Engineer: The target is carbon monoxide dehydrogenase from Sulfodiicoccus acidiphilus, possibly just one domain of it: MGVPNFPEKVASCFPGLNSINKEGDGYKISLRLGVGPIKGDFKATMKYSEVIEGKSVTINARGTGMSSNADLTARVELNDGTPLELKWAADVKVGGVLASVGSRMMEGVANKIVDELFQCLKGKLES

The starting design is a 63-residue minibinder: NSEEFVILLILNAIVNLFSGRSEYTIVLTKEELEEIKRKSKDRDEYMLRIMYKLVEKMRKQLQ

Here is the predicted structure of the unmutated complex.
Amino acid sequence: MGVPNFPEKVASCFPGLNSINKEGDGYKISLRLGVGPIKGDFKATMKYSEVIEGKSVTINARGTGMSSNADLTARVELNDGTPLELKWAADVKVGGVLASVGSRMMEGVANKIVDELFQCLKGKLES
Amino acid sequence: NSEEFVILLILNAIVNLFSGRSEYTIVLTKEELEEIKRKSKDRDEYMLRIMYKLVEKMRKQLQ
């Protein structure tokens, strides 16, 4: 329980991540996000389906928060060879207040999250 | 590999939710994988370096 492992080290670098807990056949995630003037907690569940071990998985995620909702279906293919290829394709639907936010502001949030994660992971690797 | 993969999946889901990108491919070459293996002292560091490289490449694709 208290032993550090890869998920906790990466999770600690994820900006705004409050918790990730395994629940039944999936995960519950809690995040604190800011999208321009809109700030608050966002809670989501993520479940796998159509798992082909070592090859692909379909992901269904549903979240609510900040007077909004999001519904994601993604297919992830991993060709575990040399080269290692990760292919990601997703369909995302957003409702509520966040659905009225412009795409450029939403892109800014994504870029900030990825950049902060990158900088934190870089720091953990030293030199 | 399931716990490590979950964090990657969560990252990808959040990025897709906010970025509007519906598809992308990230490739780690044989040379990159061999270098990561050589630099890593144990499995935990190996997976951290894999995640770092994947995030680095994702960051570039969002430019």

How does it sit?

Analyst: Every structure and outcome here is computed rather than measured. The binder's first helix lies along a hydrophobic surface of the target, from F6 and P7 to L33 and V109. Its strand pairs with the target's backbone at L84, L86, W88 and A90. Its third helix rests against the target's helix at V114, F118, L121 and L125. Each design is compared with the parent, the best so far, which gives way only to a predicted improvement.

Engineer: The first edit is T25Q, on the binder's strand, where threonine touches the target's K87. Predicted gain, loss or no change?

Analyst: No change. Glutamine also touches K87, so this position seems to accept a longer polar side chain without profiting from it.

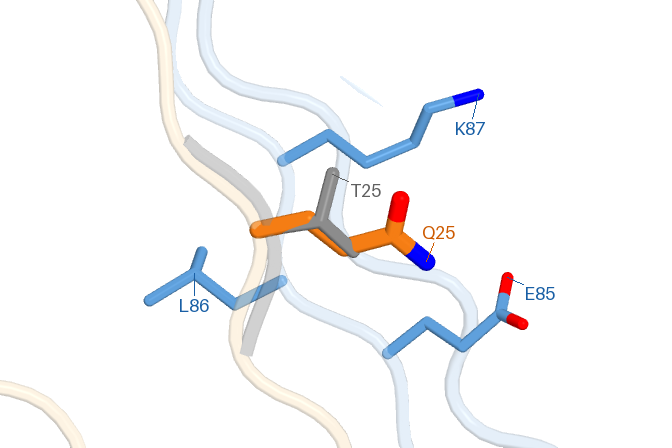
T25Q beside the target's E85, L86 and K87, with the old side chain gray, the new one orange and target residues blue. Dashes in these pictures mark polar contacts in a single prediction; the text counts only contacts that most of the models share.

Engineer: Next come I7L and L48V. In the first helix, I7 meets the target's P7 and V10; in the third, L48 meets its L125. True or false: predicted binding is weaker than the parent's.

Analyst: False; it is roughly equal. Leucine reaches the target's V10, A11, F14 and I20, while valine touches K9 and L125. The binder's I14 loses the target's F14, so packing may simply be redistributed.

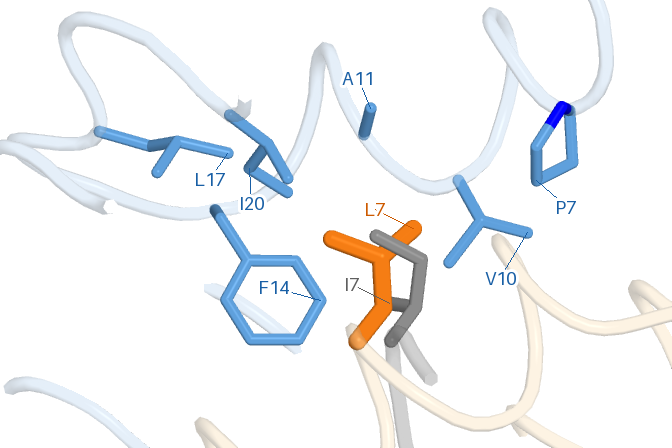
I7L among the target's P7, V10, A11, F14 and I20.

Engineer: I7W changes that isoleucine again, alongside L9M, whose leucine lies against the target's M46, Y48, I59 and V76. By your estimate, does the pair strengthen, weaken or preserve binding?

Analyst: Preserves it, by this estimate. Tryptophan spans the target's V10, A11, F14, L17 and I20, and methionine meets M46, I59 and W88. The binder's I10 and I14 each give up a contact, perhaps offsetting what the large ring adds.

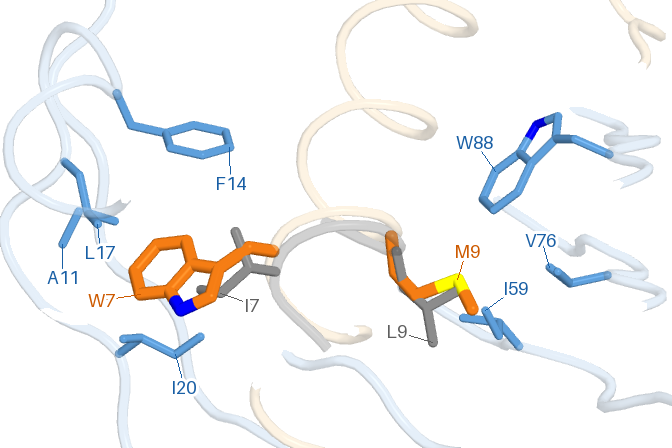
I7W and L9M with the target's F14, L17, I20, I59 and W88.

Engineer: F18, ending the binder's first helix, nestles among the target's L33, V35, M106, V109 and A110, with a backbone hydrogen bond to E107. Does F18Y hold on any differently?

Analyst: Yes, it is predicted to lose hold. Tyrosine keeps only V109 and A110, and the backbone bond goes. Its hydroxyl is probably hard to accommodate in this greasy pocket.

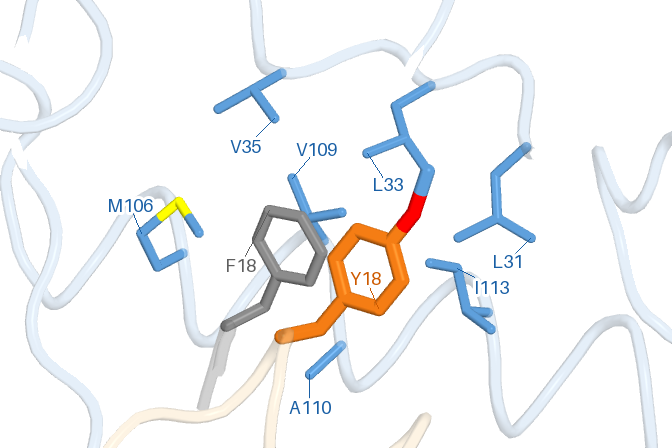
F18Y with the target's L33, V35, M106, V109 and A110.

Engineer: Early in the same helix, E4 touches the target's F6, and V6 its Y27. Gain, loss or no change from E4L with V6R?

Analyst: No predicted change. Leucine finds no lasting partner, and arginine only grazes the target's Y27 and Y48. Neighbouring binder residues trade contacts, suggesting this end of the helix can adjust.

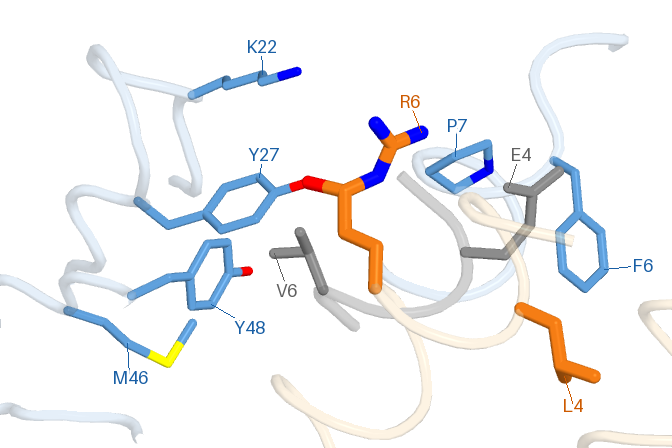
E4L and V6R near the target's F6, Y27 and Y48.

Engineer: Now L28W with D44T. The strand's L28 contacts the target's L84 through both side chain and backbone, while D44, in the third helix, brushes its F6. True or false: this design binds less tightly.

Analyst: False; modelled binding is about equal. Tryptophan keeps the backbone bond and covers the target's L84 and L86, likely doing the same hydrophobic job. Threonine meets the target's K9, while the binder's L48 loses L125.

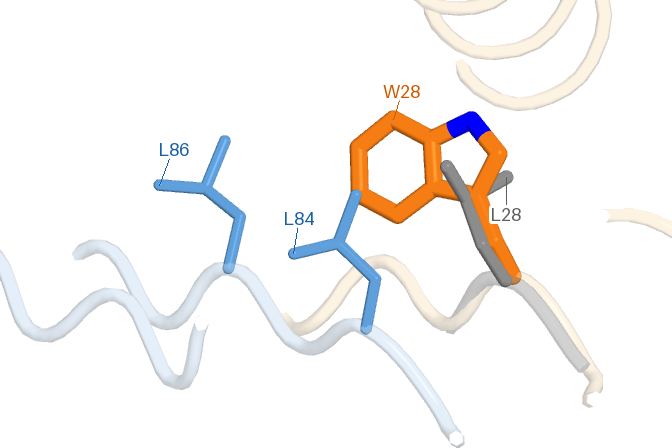
L28W beside the target's L84 and L86.

Engineer: A13, midway along the binder's first helix, faces the target's L72 and W88. Would you expect A13L to strengthen, weaken or preserve binding?

Analyst: I would expect it to preserve binding. Leucine retains L72 but not W88. There appears to be room for the extra bulk, with no reward for it.

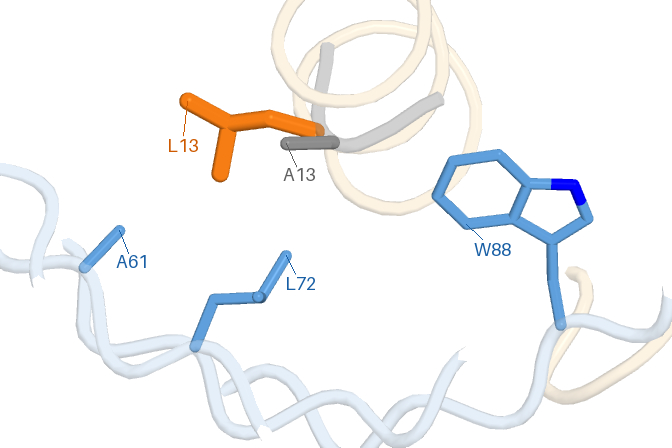
A13L with the target's A61, L72 and W88.

Engineer: The binder's E3 touches the target's P7. Its R59, in the third helix, lies against V114, D115 and F118 and forms a salt bridge with D115. With E3Q and R59F, is the hold any different?

Analyst: Yes, the predicted hold is weaker. Glutamine merely skims the target's Y27. Phenylalanine stays beside V114 and D115 but loses F118 and the salt bridge. Leaving that aspartate without its positive partner is a plausible cost, though neither edit appears alone.

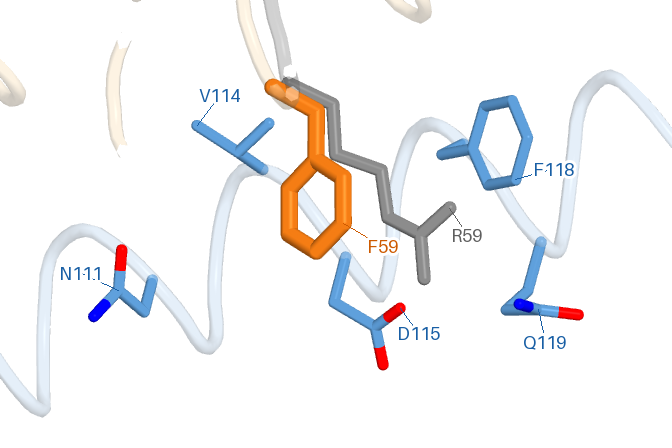
R59F with the target's V114, D115 and F118.

Engineer: What about E4L alone, replacing the glutamate against the target's F6? Gain, loss or no change?

Analyst: No change is predicted. This time leucine does touch F6, but a greasier side chain seems to offer no advantage there.

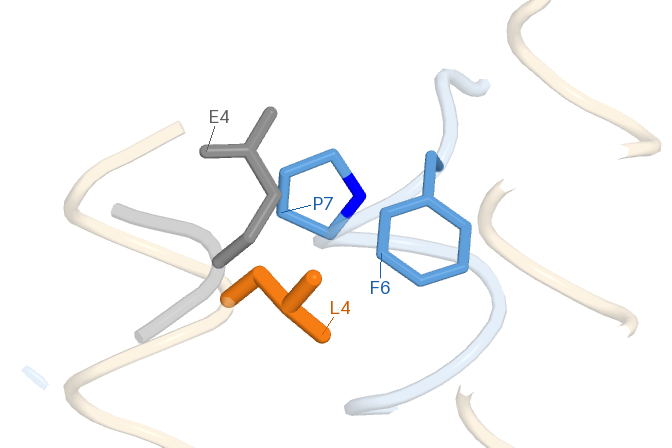
E4L beside the target's F6 and P7.

Engineer: L28E replaces the strand leucine that rests on the target's L84. True or false: it binds less tightly than the parent.

Analyst: True, in the prediction. The backbone bond survives, but side-chain packing against L84 disappears, and the binder's L9 loses the target's M46. Since tryptophan is tolerated here, the position probably needs hydrophobic cover that a charged glutamate cannot supply.

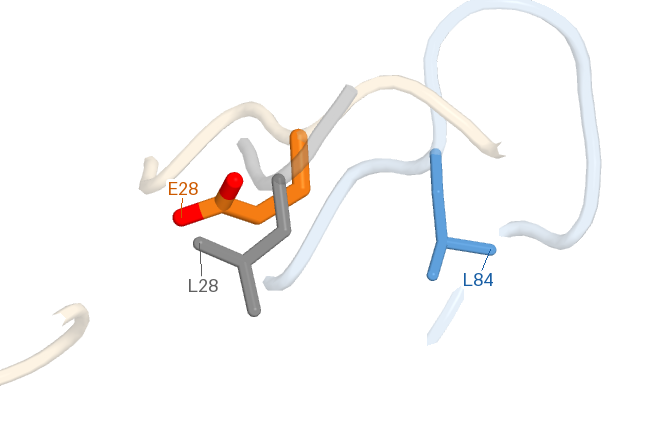
L28E beside the target's L84.

Engineer: F18V changes the ring in the target's pocket around L33 and V109. It comes with K30L, in the second helix, where lysine touches the target's T82. Is binding strengthened, weakened or preserved?

Analyst: Weakened, by this estimate, and the binder's placement is too uncertain to describe new contacts. Valine may be too small for the pocket, which would fit a preference for phenylalanine, but K30L could also contribute.

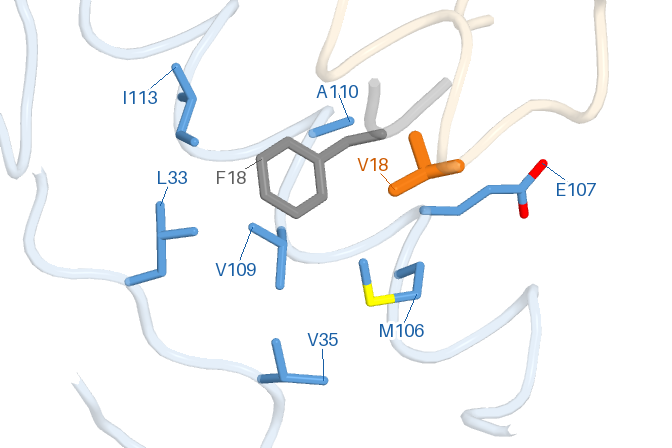
F18V with the target's L33, V35, M106 and V109.

Engineer: The binder's own L33, in its second helix, leans on the target's L84. Does L33K change its grip?

Analyst: Not really; predicted binding is as before. Lysine keeps L84 and adds a salt bridge to the target's D80 and a hydrogen bond to the G81 backbone. Water may compete for those polar groups, leaving little net benefit.

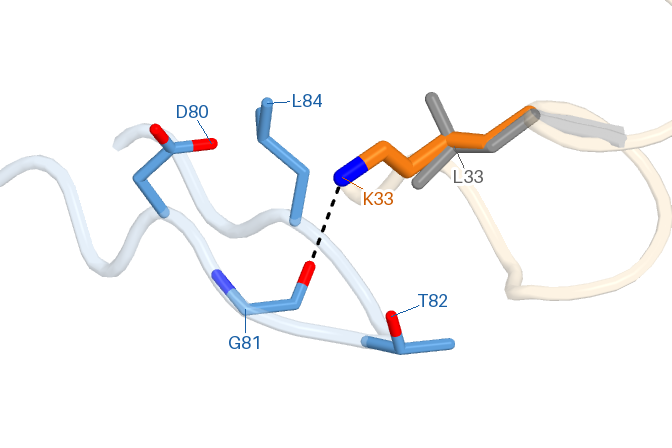
L33K with the target's D80, G81, T82 and L84.

Engineer: L8 in the first helix and I26 on the strand both touch the target's L86, and I26 also bonds to its backbone. Gain, loss or no change from L8F with I26L?

Analyst: A predicted gain, making this the new parent. Phenylalanine rests on L86, while leucine keeps only the backbone bond. The binder's L62 also picks up the target's N111. The pair may fit together better around L86, but the contacts offer no clear explanation, and neither edit can be credited separately.

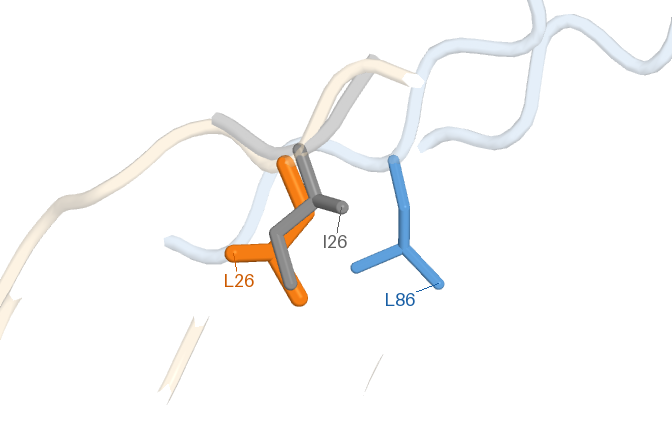
I26L beside the target's L86.

Engineer: On that parent come Y24F and K30N. The strand's Y24 lies against the target's W88 and pairs with its backbone; K30 touches its T82. True or false: binding weakens.

Analyst: False; computed binding is much the same. Phenylalanine preserves both interactions with W88, so the hydroxyl looks dispensable. Asparagine adds a hydrogen bond to T82, while the binder's N16 loses one to W88 and its L62 leaves N111.

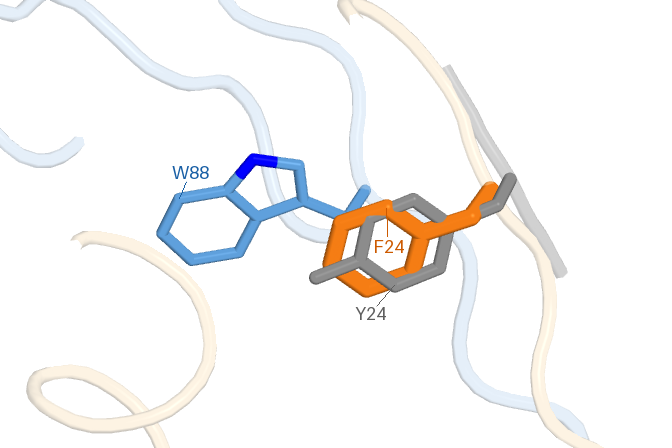
Y24F beside the target's W88.

Engineer: The first helix's I10 now sits against the target's F14, I20 and I29. Does I10M strengthen, weaken or preserve binding?

Analyst: The estimate is that it preserves it. Methionine keeps F14 and I29 and exchanges I20 for the target's L17. A flexible hydrophobic chain seems to serve as well as a branched one.

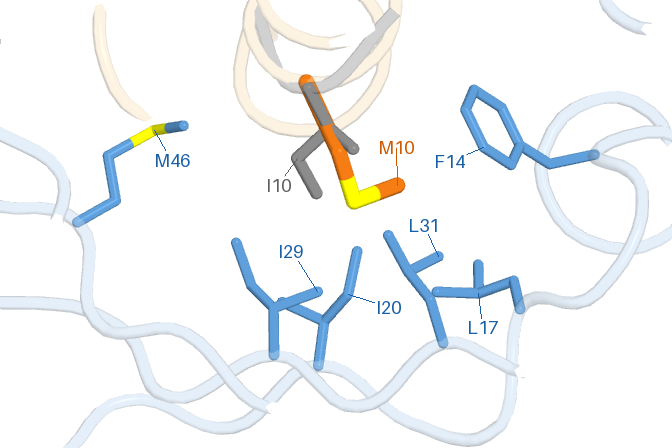
I10M among the target's F14, L17, I20 and I29.

Engineer: F5, near the start of that helix, contacts the target's Y48 and V57. If we swap in F5L, does the binder hold on differently?

Analyst: Yes, it is predicted to hold on far better, and this becomes the parent. Leucine lies against the target's D80 and L84 instead. The binder's S2 gains a backbone hydrogen bond to D80, and its E3 and V6 meet P4, while earlier contacts of its E3, E4 and I7 drop away. The smaller side chain may let the helix tip settle into a better position.

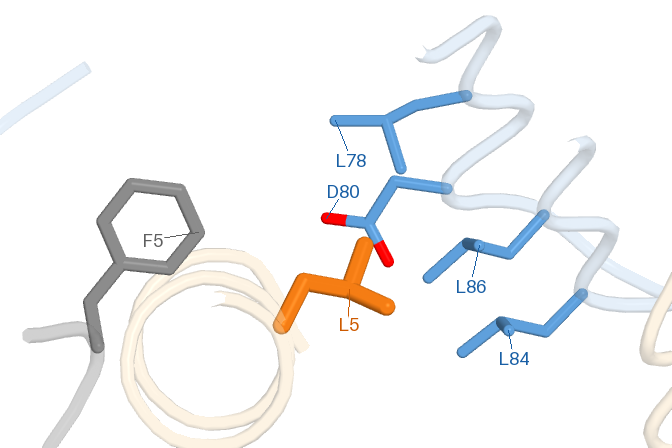
F5L with the target's L78, D80, L84 and L86, the old binder laid onto the new pose.

Engineer: Further along that helix, I14 touches the target's F14 and I29, and N16 its W88. Gain, loss or no change from I14Y with N16Q?

Analyst: A large predicted loss. Tyrosine moves to the target's L33 and I113 and hydrogen-bonds to the P15 backbone; glutamine touches W88 and A90. The helix tip loses its D80 contacts, and the binder's E3 leaves P4. The bulky ring might displace the helix, though the two edits cannot be disentangled.

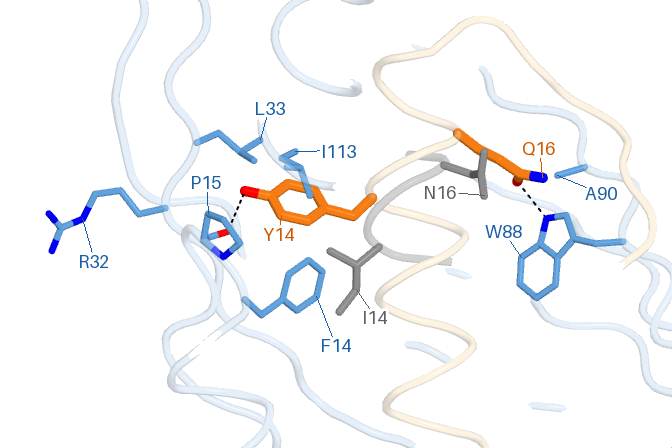
I14Y and N16Q with the target's F14, P15, L33, W88, A90 and I113.

Engineer: Which design is best overall?

Analyst: The one carrying F5L, L8F and I26L. Its interface is confidently modelled, and its predicted binding is far better than the start's: NSEELVIFLILNAIVNLFSGRSEYTLVLTKEELEEIKRKSKDRDEYMLRIMYKLVEKMRKQLQ

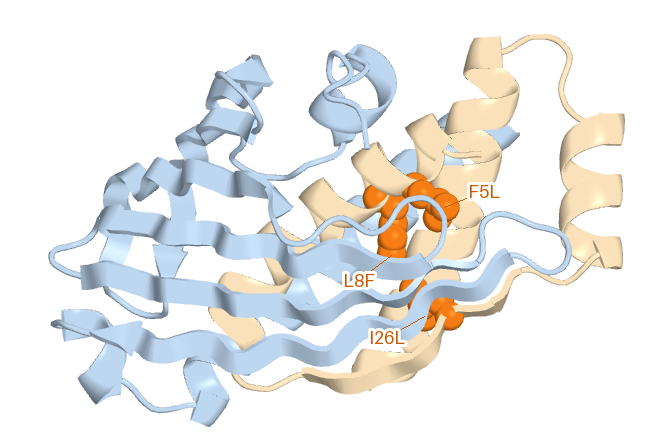
The final complex, with the target pale blue, the binder pale orange and side chains that differ from the start as orange spheres.

Engineer: So what does this target want from a binder?

Analyst: The predictions favor a closely fitted hydrophobic first helix. That means leucine over phenylalanine at binder position 5, beside the target's D80 and L84, and phenylalanine at 18, in the pocket around its L33, M106 and V109. Binder positions 7, 9, 10 and 13 accept other hydrophobic residues without predicted benefit.

They also favor a strand paired with the target's backbone from L84 to A90, with an aromatic ring at binder position 24 and a hydrophobic side chain at 28. The binder's F8 and L26 are favored as a pair around the target's L86. In the third helix, the best design keeps Y52 and V55 against the target's F118 and L121, and R59 bridging to its D115.

The predictions argue against tyrosine at binder position 18 and glutamate at 28, and against I14Y with N16Q, E3Q with R59F, and F18V with K30L, where blame cannot be divided. Added polar contacts to the target's D80 to T82 loop from the binder's second helix bring no predicted gain.